Changing a minibinder against a Deinococcus DUF4129 protein

The target is a DUF4129 domain-containing protein from Deinococcus, and its sequence here may be just one domain. The binder is a helical design of 92 residues. All structures are computed, and each reported change in binding reflects how a structure prediction model rates that variant's interface, not a measurement.

Target sequence: RPALAFVRRRALPPDPALLALHDLSTRLRLPRGPGETPTAYAERAAAHSPQQAPLLRDIARRFNALRYGPQASPEELRQLQALVRQVRRTERT

Starting design: MTIDELVDKIVKAVIKSGKNERLANDPELVEEFKKDIKAAFEEVKKKGGENIEYLKQIVGELLESAMGNIGKEFFDIFPEFSDEDLIEVLKQ

In silico complex, binder last:
């Protein structure tokens, strides 16, 4: 059992909700901090992009519901992903 | 009371409520949930210490996600969670 094979074993795909949150941070050019909750991130992002604040807060609520709610469903995930796609990308200045 | 003891108490109350079988049955998810609650306390401490209302906003969103609409009123409904206890933890 070689150590490289263990390290390079293909893992299951990353959590799609976490990928959606990462996509959000990329679109905004605003990285989420280590240990920063999605709700706290959404508030910081709302200050950064005030015209999108309701959308950003809704994304955080849906992420938390998908992650910790009583049911996780593909429909909840699709709704989260769709909201993230609505976020306008922050342009370089 | 330590932040770890308070967070554990919060999560036990959520599980005892019976409103979330996923948390009741998934210890790994419970540990992630505890980490997010603890991170909320640390975020409040970093931004201004004893902002109880901001803490209740951040933690309330997590609790509402886990329990439904009563989650935002969690600290008002469960008498074992006083503002004094929350402030004590935020001072640590």
């Amino acid at each position: 059992r070689p150590a490289l094979a263990f390290v390079r074993r293909r893992a299951l795909p990353p959590d799609p909700a976490l990928l959606a949150l990462h996509d959000l941070s990329t679109r905004l050019r605003l990285p989420r901090g280590p240990g920063e909750t999605p709700t706290a991130y959404a508030e910081r992002a709302a200050a950064h992009s005030p015209q999108q604040a309701p959308l950003l807060r809704d994304i955080a609520r849906r992420f938390n519901a998908l992650r910790y709610g009583p049911q996780a469903s593909p429909e909840e995930l699709r709704q989260l992903q769709a909201l993230v796609r609505q976020v306008r990308r922050t342009e370089r200045t | 009371m330590t932040i770890d003891e308070l967070v554990d108490k919060i999560v036990k109350a959520v599980i005892k409520s019976g409103k979330n079988e996923r948390l009741a049955n998934d210890p790994e998810l419970v540990e992630e949930f505890k980490k997010d609650i603890k991170a909320a306390f640390e975020e409040v401490k970093k931004k201004g210490g004893e902002n109880i209302e901001y803490l209740k906003q951040i933690v309330g969103e997590l609790l509402e996600s886990a329990m439904g609409n009563i989650g935002k009123e969690f600290f008002d409904i469960f008498p074992e969670f006083s503002d004094e206890d929350l402030i004590e933890v935020l001072k640590q």

The starting design gathers around target Tyr68. Binder Leu29, Phe33 and Asp36 from helix 3 and Leu62 from helix 4 lie against it, and Asp36 also hydrogen-bonds to it. Binder Glu32 forms a salt bridge with target Arg67, while binder Ser65 rests on target Asn64. Binder Asn20, in a loop, and Arg22, in helix 2, hydrogen-bond to the target backbone between Leu66 and Gly69.

Each trial alters the parent sequence, meaning the best design so far, and is compared with it. The residues being changed always belong to the binder.

Trial 1. Leu23→Phe + Tyr54→Asp. Leu23, in helix 2, grazes target Tyr68, and Tyr54, in helix 4, has no lasting contact with the target. The pair is predicted to be harmless but brings no gain, so the parent stays. Phe23 also only grazes the tyrosine and Asp54 makes no stable contact, suggesting that neither position contributes much in this pose.

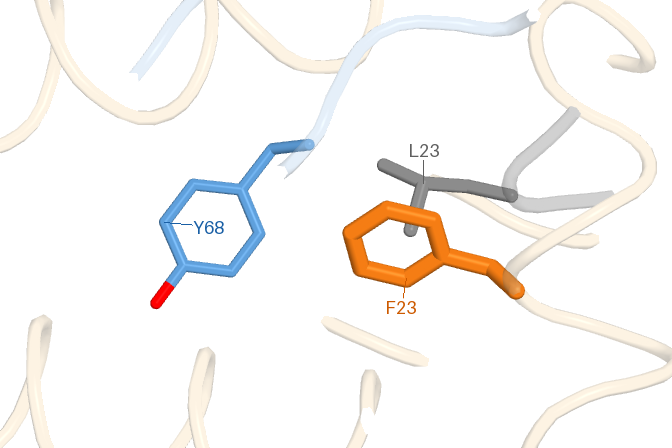
Leu23→Phe beside target Tyr68, with the old side chain in gray, the new one in orange and the target in blue. Throughout, dashed lines are the polar contacts of just the one model drawn; the discussion ignores those that don't recur across predictions.

Trial 2. Arg22→Phe + Leu23→Met + Ala66→Asn. Arg22 hydrogen-bonds to the backbone of target Leu66, Arg67 and Gly69 and leans on Pro70 and Gln71. Leu23 and Ala66 make only glancing contact around target Tyr68. The variant is far less likely to bind, by the model, and is dropped. It cannot be placed reliably on the target. Losing arginine's hydrogen bonds is a plausible cause, though the changes are not separated here.

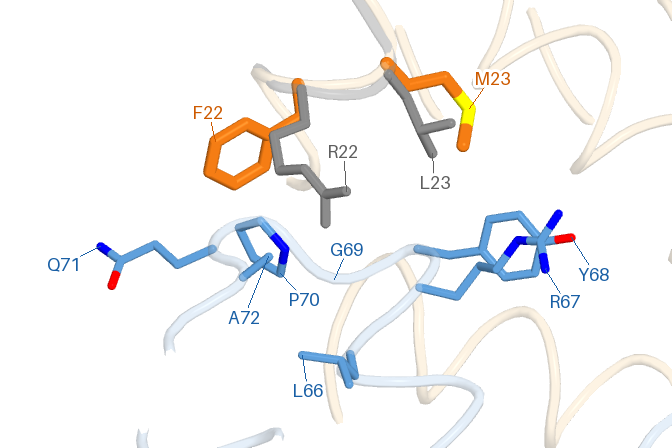
Arg22→Phe and Leu23→Met, drawn on the parent's pose beside target Leu66 through Ala72.

Trial 3. Glu32→Gln. Glu32 pairs with target Arg67 and makes a backbone hydrogen bond with target Tyr68. The change is predicted to be tolerated, without displacing the parent. Gln32 gives up the salt bridge, keeps the backbone bond and settles against the tyrosine, while binder Asn20 slips off target Pro70. The charge pair appears dispensable in this setting.

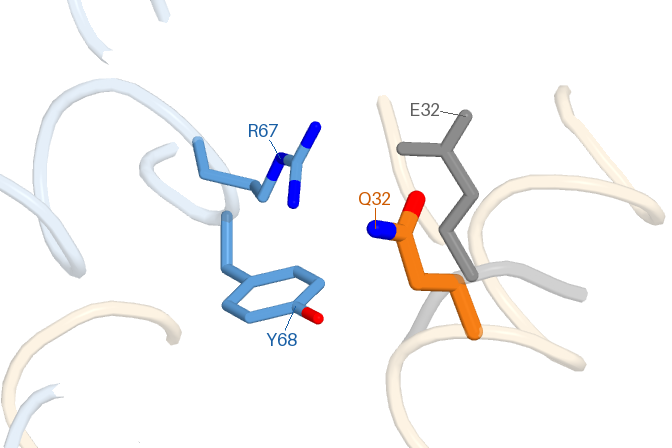
Glu32→Gln with target Arg67 and Tyr68.

Trial 4. Leu29→Ala + Phe33→Tyr + Glu61→Gln. Leu29 and Phe33 both lie against target Tyr68, and Glu61, in helix 4, just reaches target Arg61. Predicted binding is about unchanged, and the parent is retained. Ala29 hardly reaches the tyrosine, Gln61 loses touch with the target, and binder Arg22 loses its bond to the target Arg67 backbone. Tyr33 preserves the aromatic contact, which may be enough to hold this patch together.

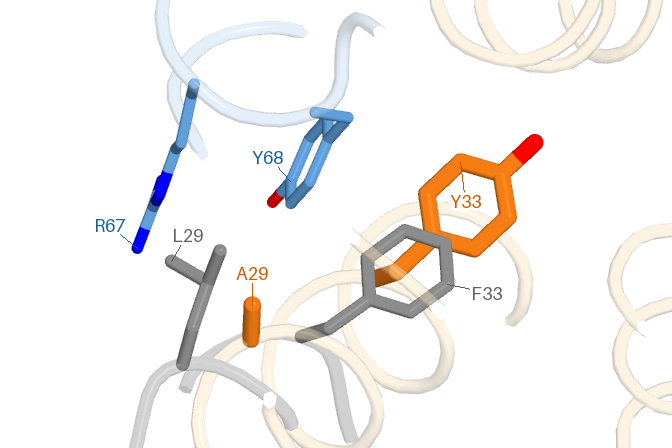
Leu29→Ala and Phe33→Tyr near target Arg67 and Tyr68.

Trial 5. Arg22→Ile + Asp36→Ile. Arg22 holds the target backbone, and Asp36 hydrogen-bonds to target Tyr68. Together the changes are predicted to be very damaging, and they are discarded. No trustworthy complex emerges. Isoleucine's side chain cannot hydrogen-bond, so either replacement could be responsible.

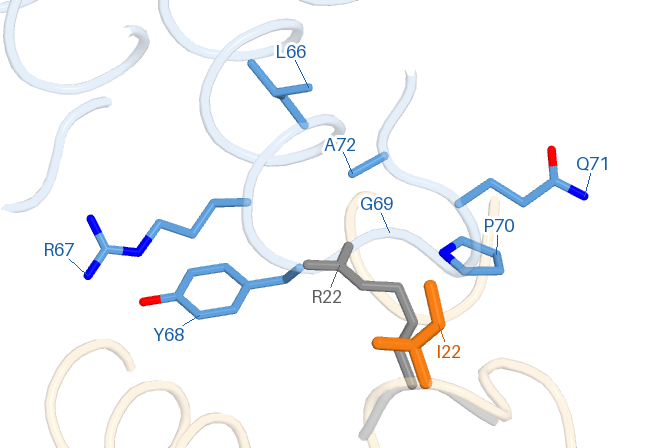
Arg22→Ile, drawn on the parent's pose beside target Leu66 through Ala72.

Trial 6. Ser65→Gly. Ser65, in helix 4, rests against target Asn64. The change is predicted to improve binding, and this variant becomes the parent sequence. Gly65 lightly brushes target Asn64, Ala65 and Tyr68 through Pro70. Glycine usually costs helix stability, but here removing the side chain may let the two surfaces fit more closely.

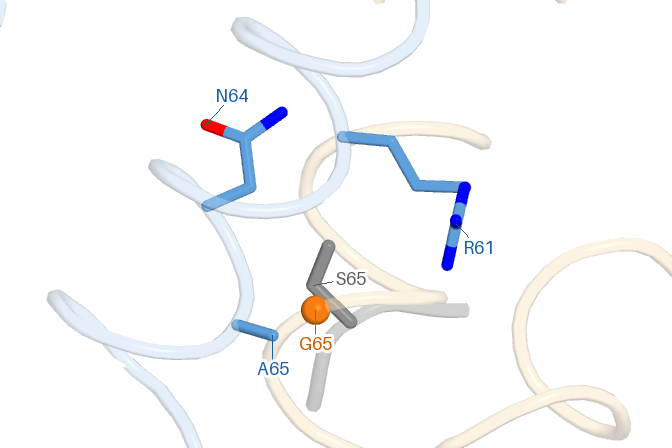
Ser65→Gly near target Arg61, Asn64 and Ala65.

Trial 7. Asp36→Gln. Asp36, in helix 3, touches target Tyr68 and hydrogen-bonds to it. This is predicted to be a neutral change, so it is not adopted. The longer Gln36 contacts both target Thr37 and Tyr68, and binder Glu32 trades its backbone bond for another hydrogen bond to the tyrosine. That handover probably offsets the lost aspartate bond.

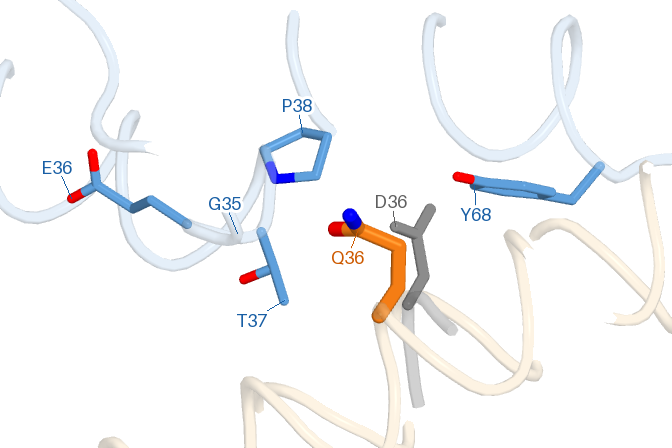
Asp36→Gln with target Gly35 through Pro38 and Tyr68.

Trial 8. Arg22→Met. Arg22 still bonds to the backbone of target Leu66, Arg67 and Gly69 and lies against Pro70. The variant is a far poorer predicted binder and is set aside. The model finds no convincing placement for it. Methionine is long and flexible but lacks the guanidinium group, whose hydrogen bonds to carbonyls at the end of a target helix probably anchor the binder. This would also fit trials 2 and 5.

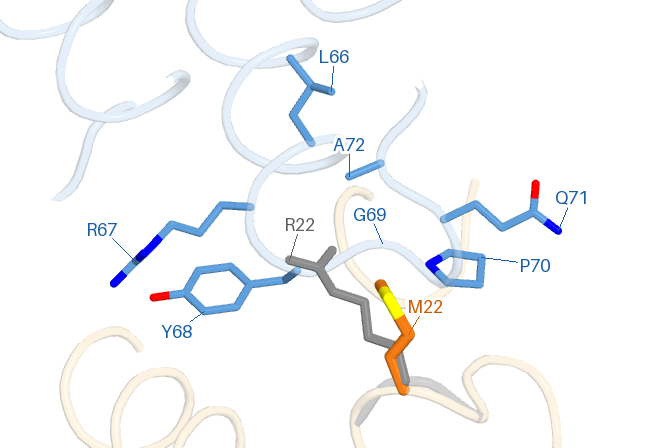
Arg22→Met, drawn on the parent's pose beside target Leu66 through Ala72.

Trial 9. Asp36→Gln + Glu61→Asp. Asp36 bonds to target Tyr68, while Glu61 now skims target Thr39 and Asn64. The combination is predicted to be helpful, and both changes are carried forward. Gln36 behaves as in trial 7, and Asp61 sits against target Thr39 and hydrogen-bonds to it. Since Gln36 alone made no difference, the gain likely comes from the shorter acid placing its carboxylate at the threonine.

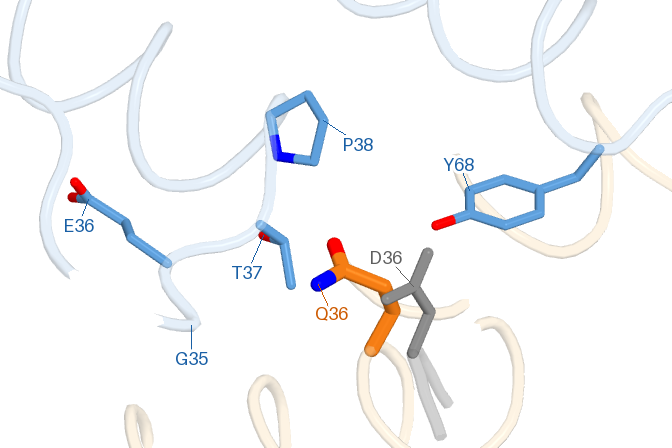
Asp36→Gln with target Gly35 through Pro38 and Tyr68.

Trial 10. Ile58→Gln. Ile58, in helix 4, nestles against target Thr37 and Thr39. The change is predicted to impair binding severely, and the parent stands. With no dependable structure, the cause is uncertain. Among these particular neighbours, glutamine may be unable to make up for the lost hydrophobic contact.

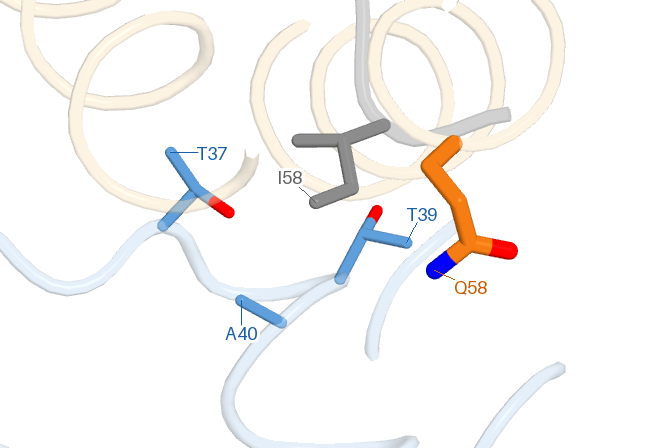
Ile58→Gln, drawn on the parent's pose near target Thr37, Thr39 and Ala40.

Trial 11. Arg22→Met, this time in the parent carrying Gln36 and Asp61. Arg22 has the same contacts as in trial 8. Again the variant is far less likely to bind, by the model, and is not kept. Its position on the target is unresolved, so the added bond to target Thr39 apparently cannot stand in for the arginine.

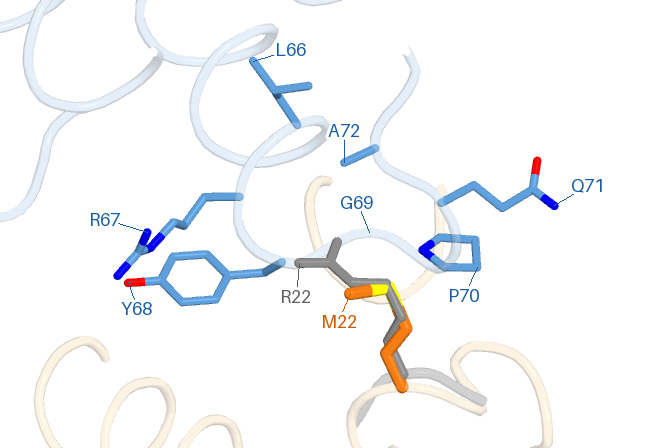
Arg22→Met, drawn on the parent's pose beside target Leu66 through Ala72.

Trial 12. Asp61→Gln. Asp61 touches and hydrogen-bonds to target Thr39. The change is predicted to be harmful, so aspartate stays. Gln61 keeps the contact but loses the bond, probably because its longer side chain puts the polar end out of position. The same residue was tolerated in trial 4, where it replaced a glutamate with no such bond to lose.

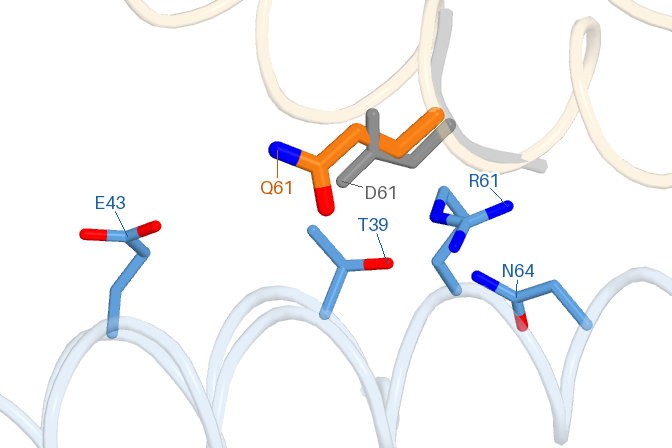
Asp61→Gln among target Thr39, Glu43, Arg61 and Asn64.

Trial 13. Tyr54→Phe. In this parent, Tyr54 makes faint contact with target Ala40 and Glu43. The variant is a far better predicted binder and takes over as the parent sequence. Phe54 lies against target Glu43, and binder Gln57 gains contact with target Thr39. Removing the hydroxyl may let the ring and this part of helix 4 settle closer. Aspartate was tolerated here in trial 1, perhaps because the position was not yet engaged.

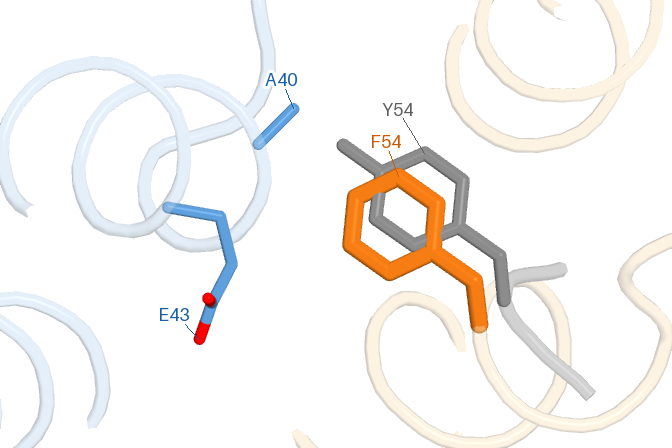
Tyr54→Phe beside target Ala40 and Glu43.

Trial 14. Glu32→Asp + Glu43→Met + Ile58→Gln. Glu32 engages target Arg67 and Tyr68, binder Glu43 in helix 3 sits near the like-charged target Glu36, and Ile58 contacts target Thr37 and Thr39. The set is predicted to be highly damaging and is rejected. Asp32 keeps the old contacts and Met43 meets target Ala40, but Gln58 only skims the surface. Binder Phe54 and Gln57 also lose their hold on target Glu43 and Thr39. Loosening along helix 4 seems to outweigh any relief of charge repulsion.

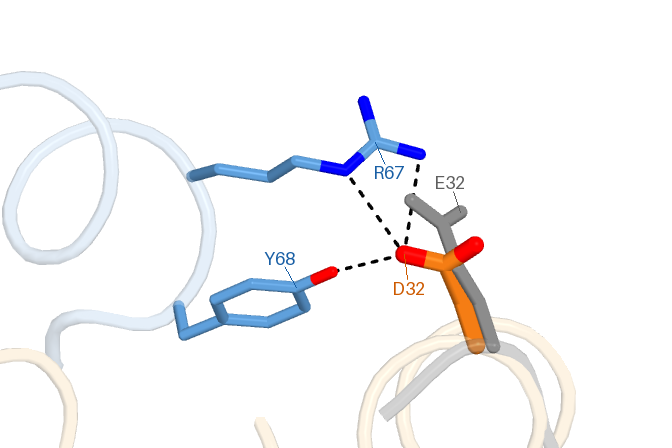
Glu32→Asp with target Arg67 and Tyr68.

Trial 15. Glu32→Asp + Gln57→Leu + Ile58→Gln. Glu32 and Ile58 start as in trial 14, and Gln57 touches target Thr39 and hydrogen-bonds to target Glu43. This combination is predicted to be advantageous, and all three changes enter the parent sequence. Asp32 retains the salt bridge and the tyrosine bond, Leu57 lies against target Thr39, and Gln58 touches that threonine while bonding to target Thr37.

Leucine may supply the hydrophobic contact that glutamine needs beside it, which would fit trials 10 and 14. However, this variant also lacks the Met43 of trial 14, so no single change can take the credit.

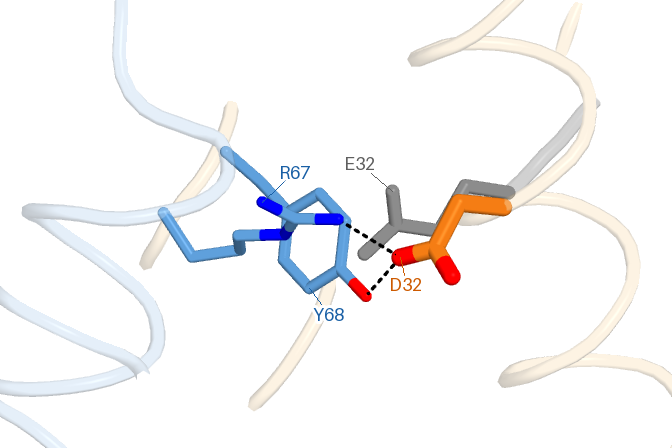
Glu32→Asp with target Arg67 and Tyr68.

Trial 16. Asp61→Glu. Asp61 bonds to target Thr39 and now also makes a backbone hydrogen bond with target Asn64. The change is predicted to impair binding greatly and is not kept. Glu61 loses both bonds and merely brushes target Thr39, Arg61 and Asn64. The charge is the same, so the extra methylene is the likely problem, consistent with trials 9 and 12.

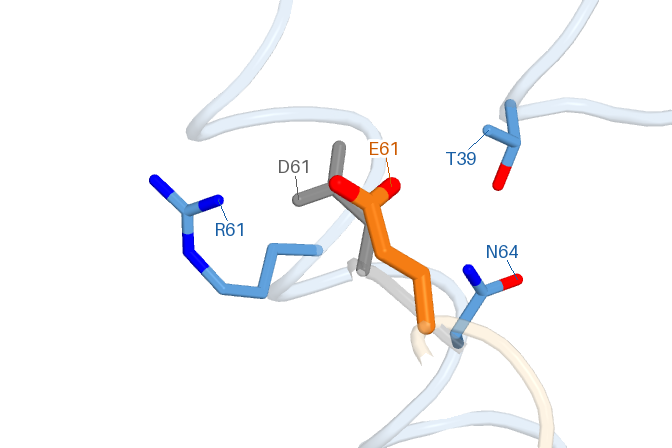
Asp61→Glu near target Thr39, Arg61 and Asn64.

Trial 17. Glu42→Leu. Glu42, in helix 3, has no persistent contact with the target. The swap is predicted to be harmless, and the parent remains. Leu42 is also clear of the interface, which probably explains why so different a side chain matters so little.

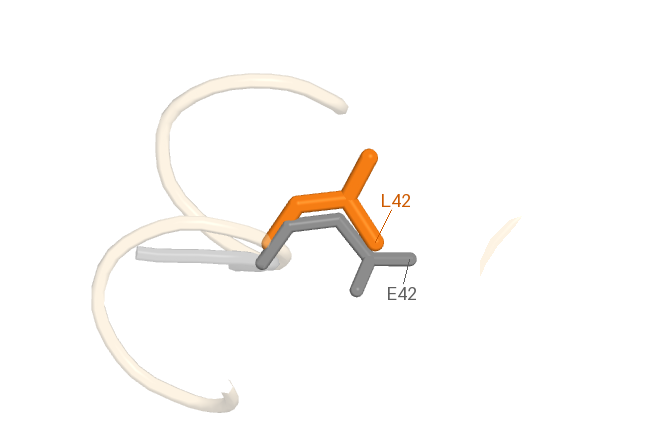
Glu42→Leu, with no target residue near enough to draw.

Trial 18. Lys16→Asp + Phe75→Leu. Neither Lys16 in helix 1 nor Phe75 in helix 5 regularly meets the target. The variant is about as likely to bind as the parent, by the model, and does not replace it. Both new residues also lie outside the interface, so they presumably have little to gain or disturb there.

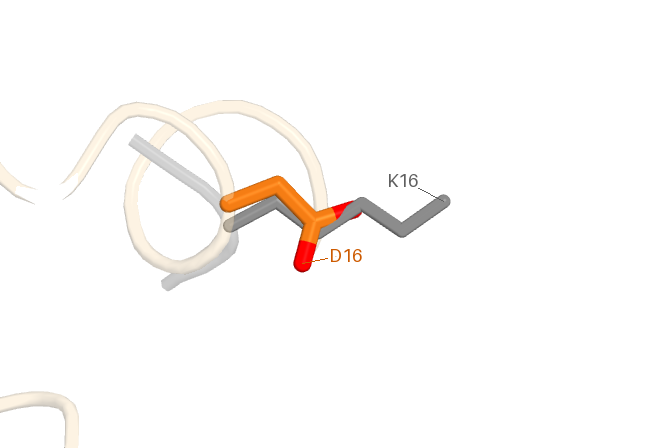
Lys16→Asp, with no target residue near enough to draw.

Trial 19. Gln36→Asp + Ala66→Ser. Gln36 now hydrogen-bonds to the backbone of target Gly35 and contacts Thr37 and Tyr68, while Ala66 grazes target Tyr68 through Pro70. The result is a much poorer predicted binder, and the parent is kept. Asp36 bonds to the tyrosine but lets go of target Gly35 and Thr37. Binder Asp32 reverts to a backbone bond with the tyrosine, and binder Glu43 is close to the like-charged target Glu36.

Aspartate and glutamine fared alike in trial 7, so the longer reach may matter only in this later setting. Ser66 shows the same light contacts as alanine, but its share of the loss is not isolated.

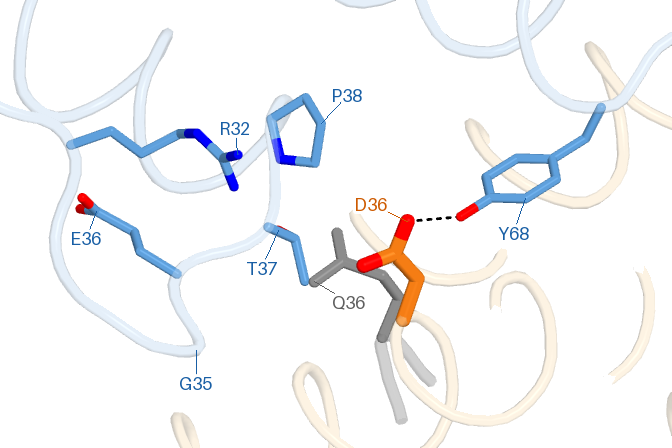
Gln36→Asp with target Arg32, Gly35 through Pro38 and Tyr68.

The best design overall is the one from trial 15, carrying Glu32→Asp + Asp36→Gln + Tyr54→Phe + Gln57→Leu + Ile58→Gln + Glu61→Asp + Ser65→Gly. It is a far better predicted binder than the starting design, and the model is confident in its interface.

Final design: MTIDELVDKIVKAVIKSGKNERLANDPELVEDFKKQIKAAFEEVKKKGGENIEFLKLQVGDLLEGAMGNIGKEFFDIFPEFSDEDLIEVLKQ

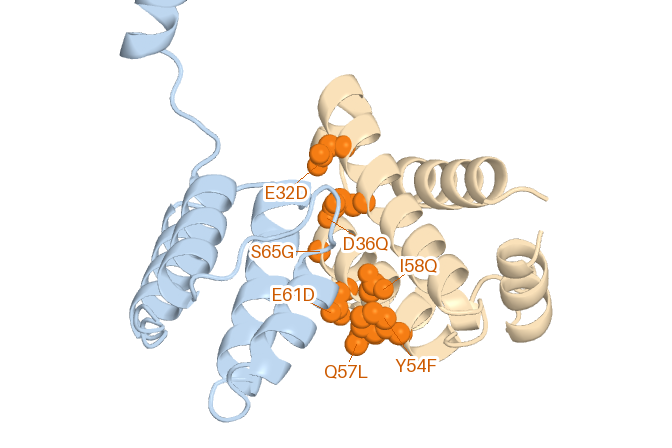
The whole final complex, with the target in pale blue, the binder in pale orange and side chains that differ from the start as orange spheres.

The predictions favor a binder that holds two patches of this target. At the first, around target Tyr68, they favor arginine at binder position 22 to hydrogen-bond to the backbone, assisted by Asn20. Binder Leu29, Phe33 and Leu62 surround the tyrosine, with some latitude at 29 and 33. Binder Asp32 bonds to it and pairs with target Arg67, although the salt bridge looked optional when tested. Glycine is preferred to serine at binder position 65.

At the second patch, from target Gly35 to Glu43, the predictions favor a short acid at binder position 61 to bond to target Thr39, and phenylalanine at 54 against target Ala40 and Glu43. Binder Leu57 and Gln58 together cover the target threonines, and binder Gln36 spans the two patches.

The changes to avoid, by the model, are a hydrophobic replacement for binder Arg22, a longer side chain at 61, and glutamine at 58 without its accompanying changes. Returning 36 to aspartate alongside serine at 66 is also disfavored. The changes tried away from the interface, at binder positions 16, 42 and 75, bring no predicted gain.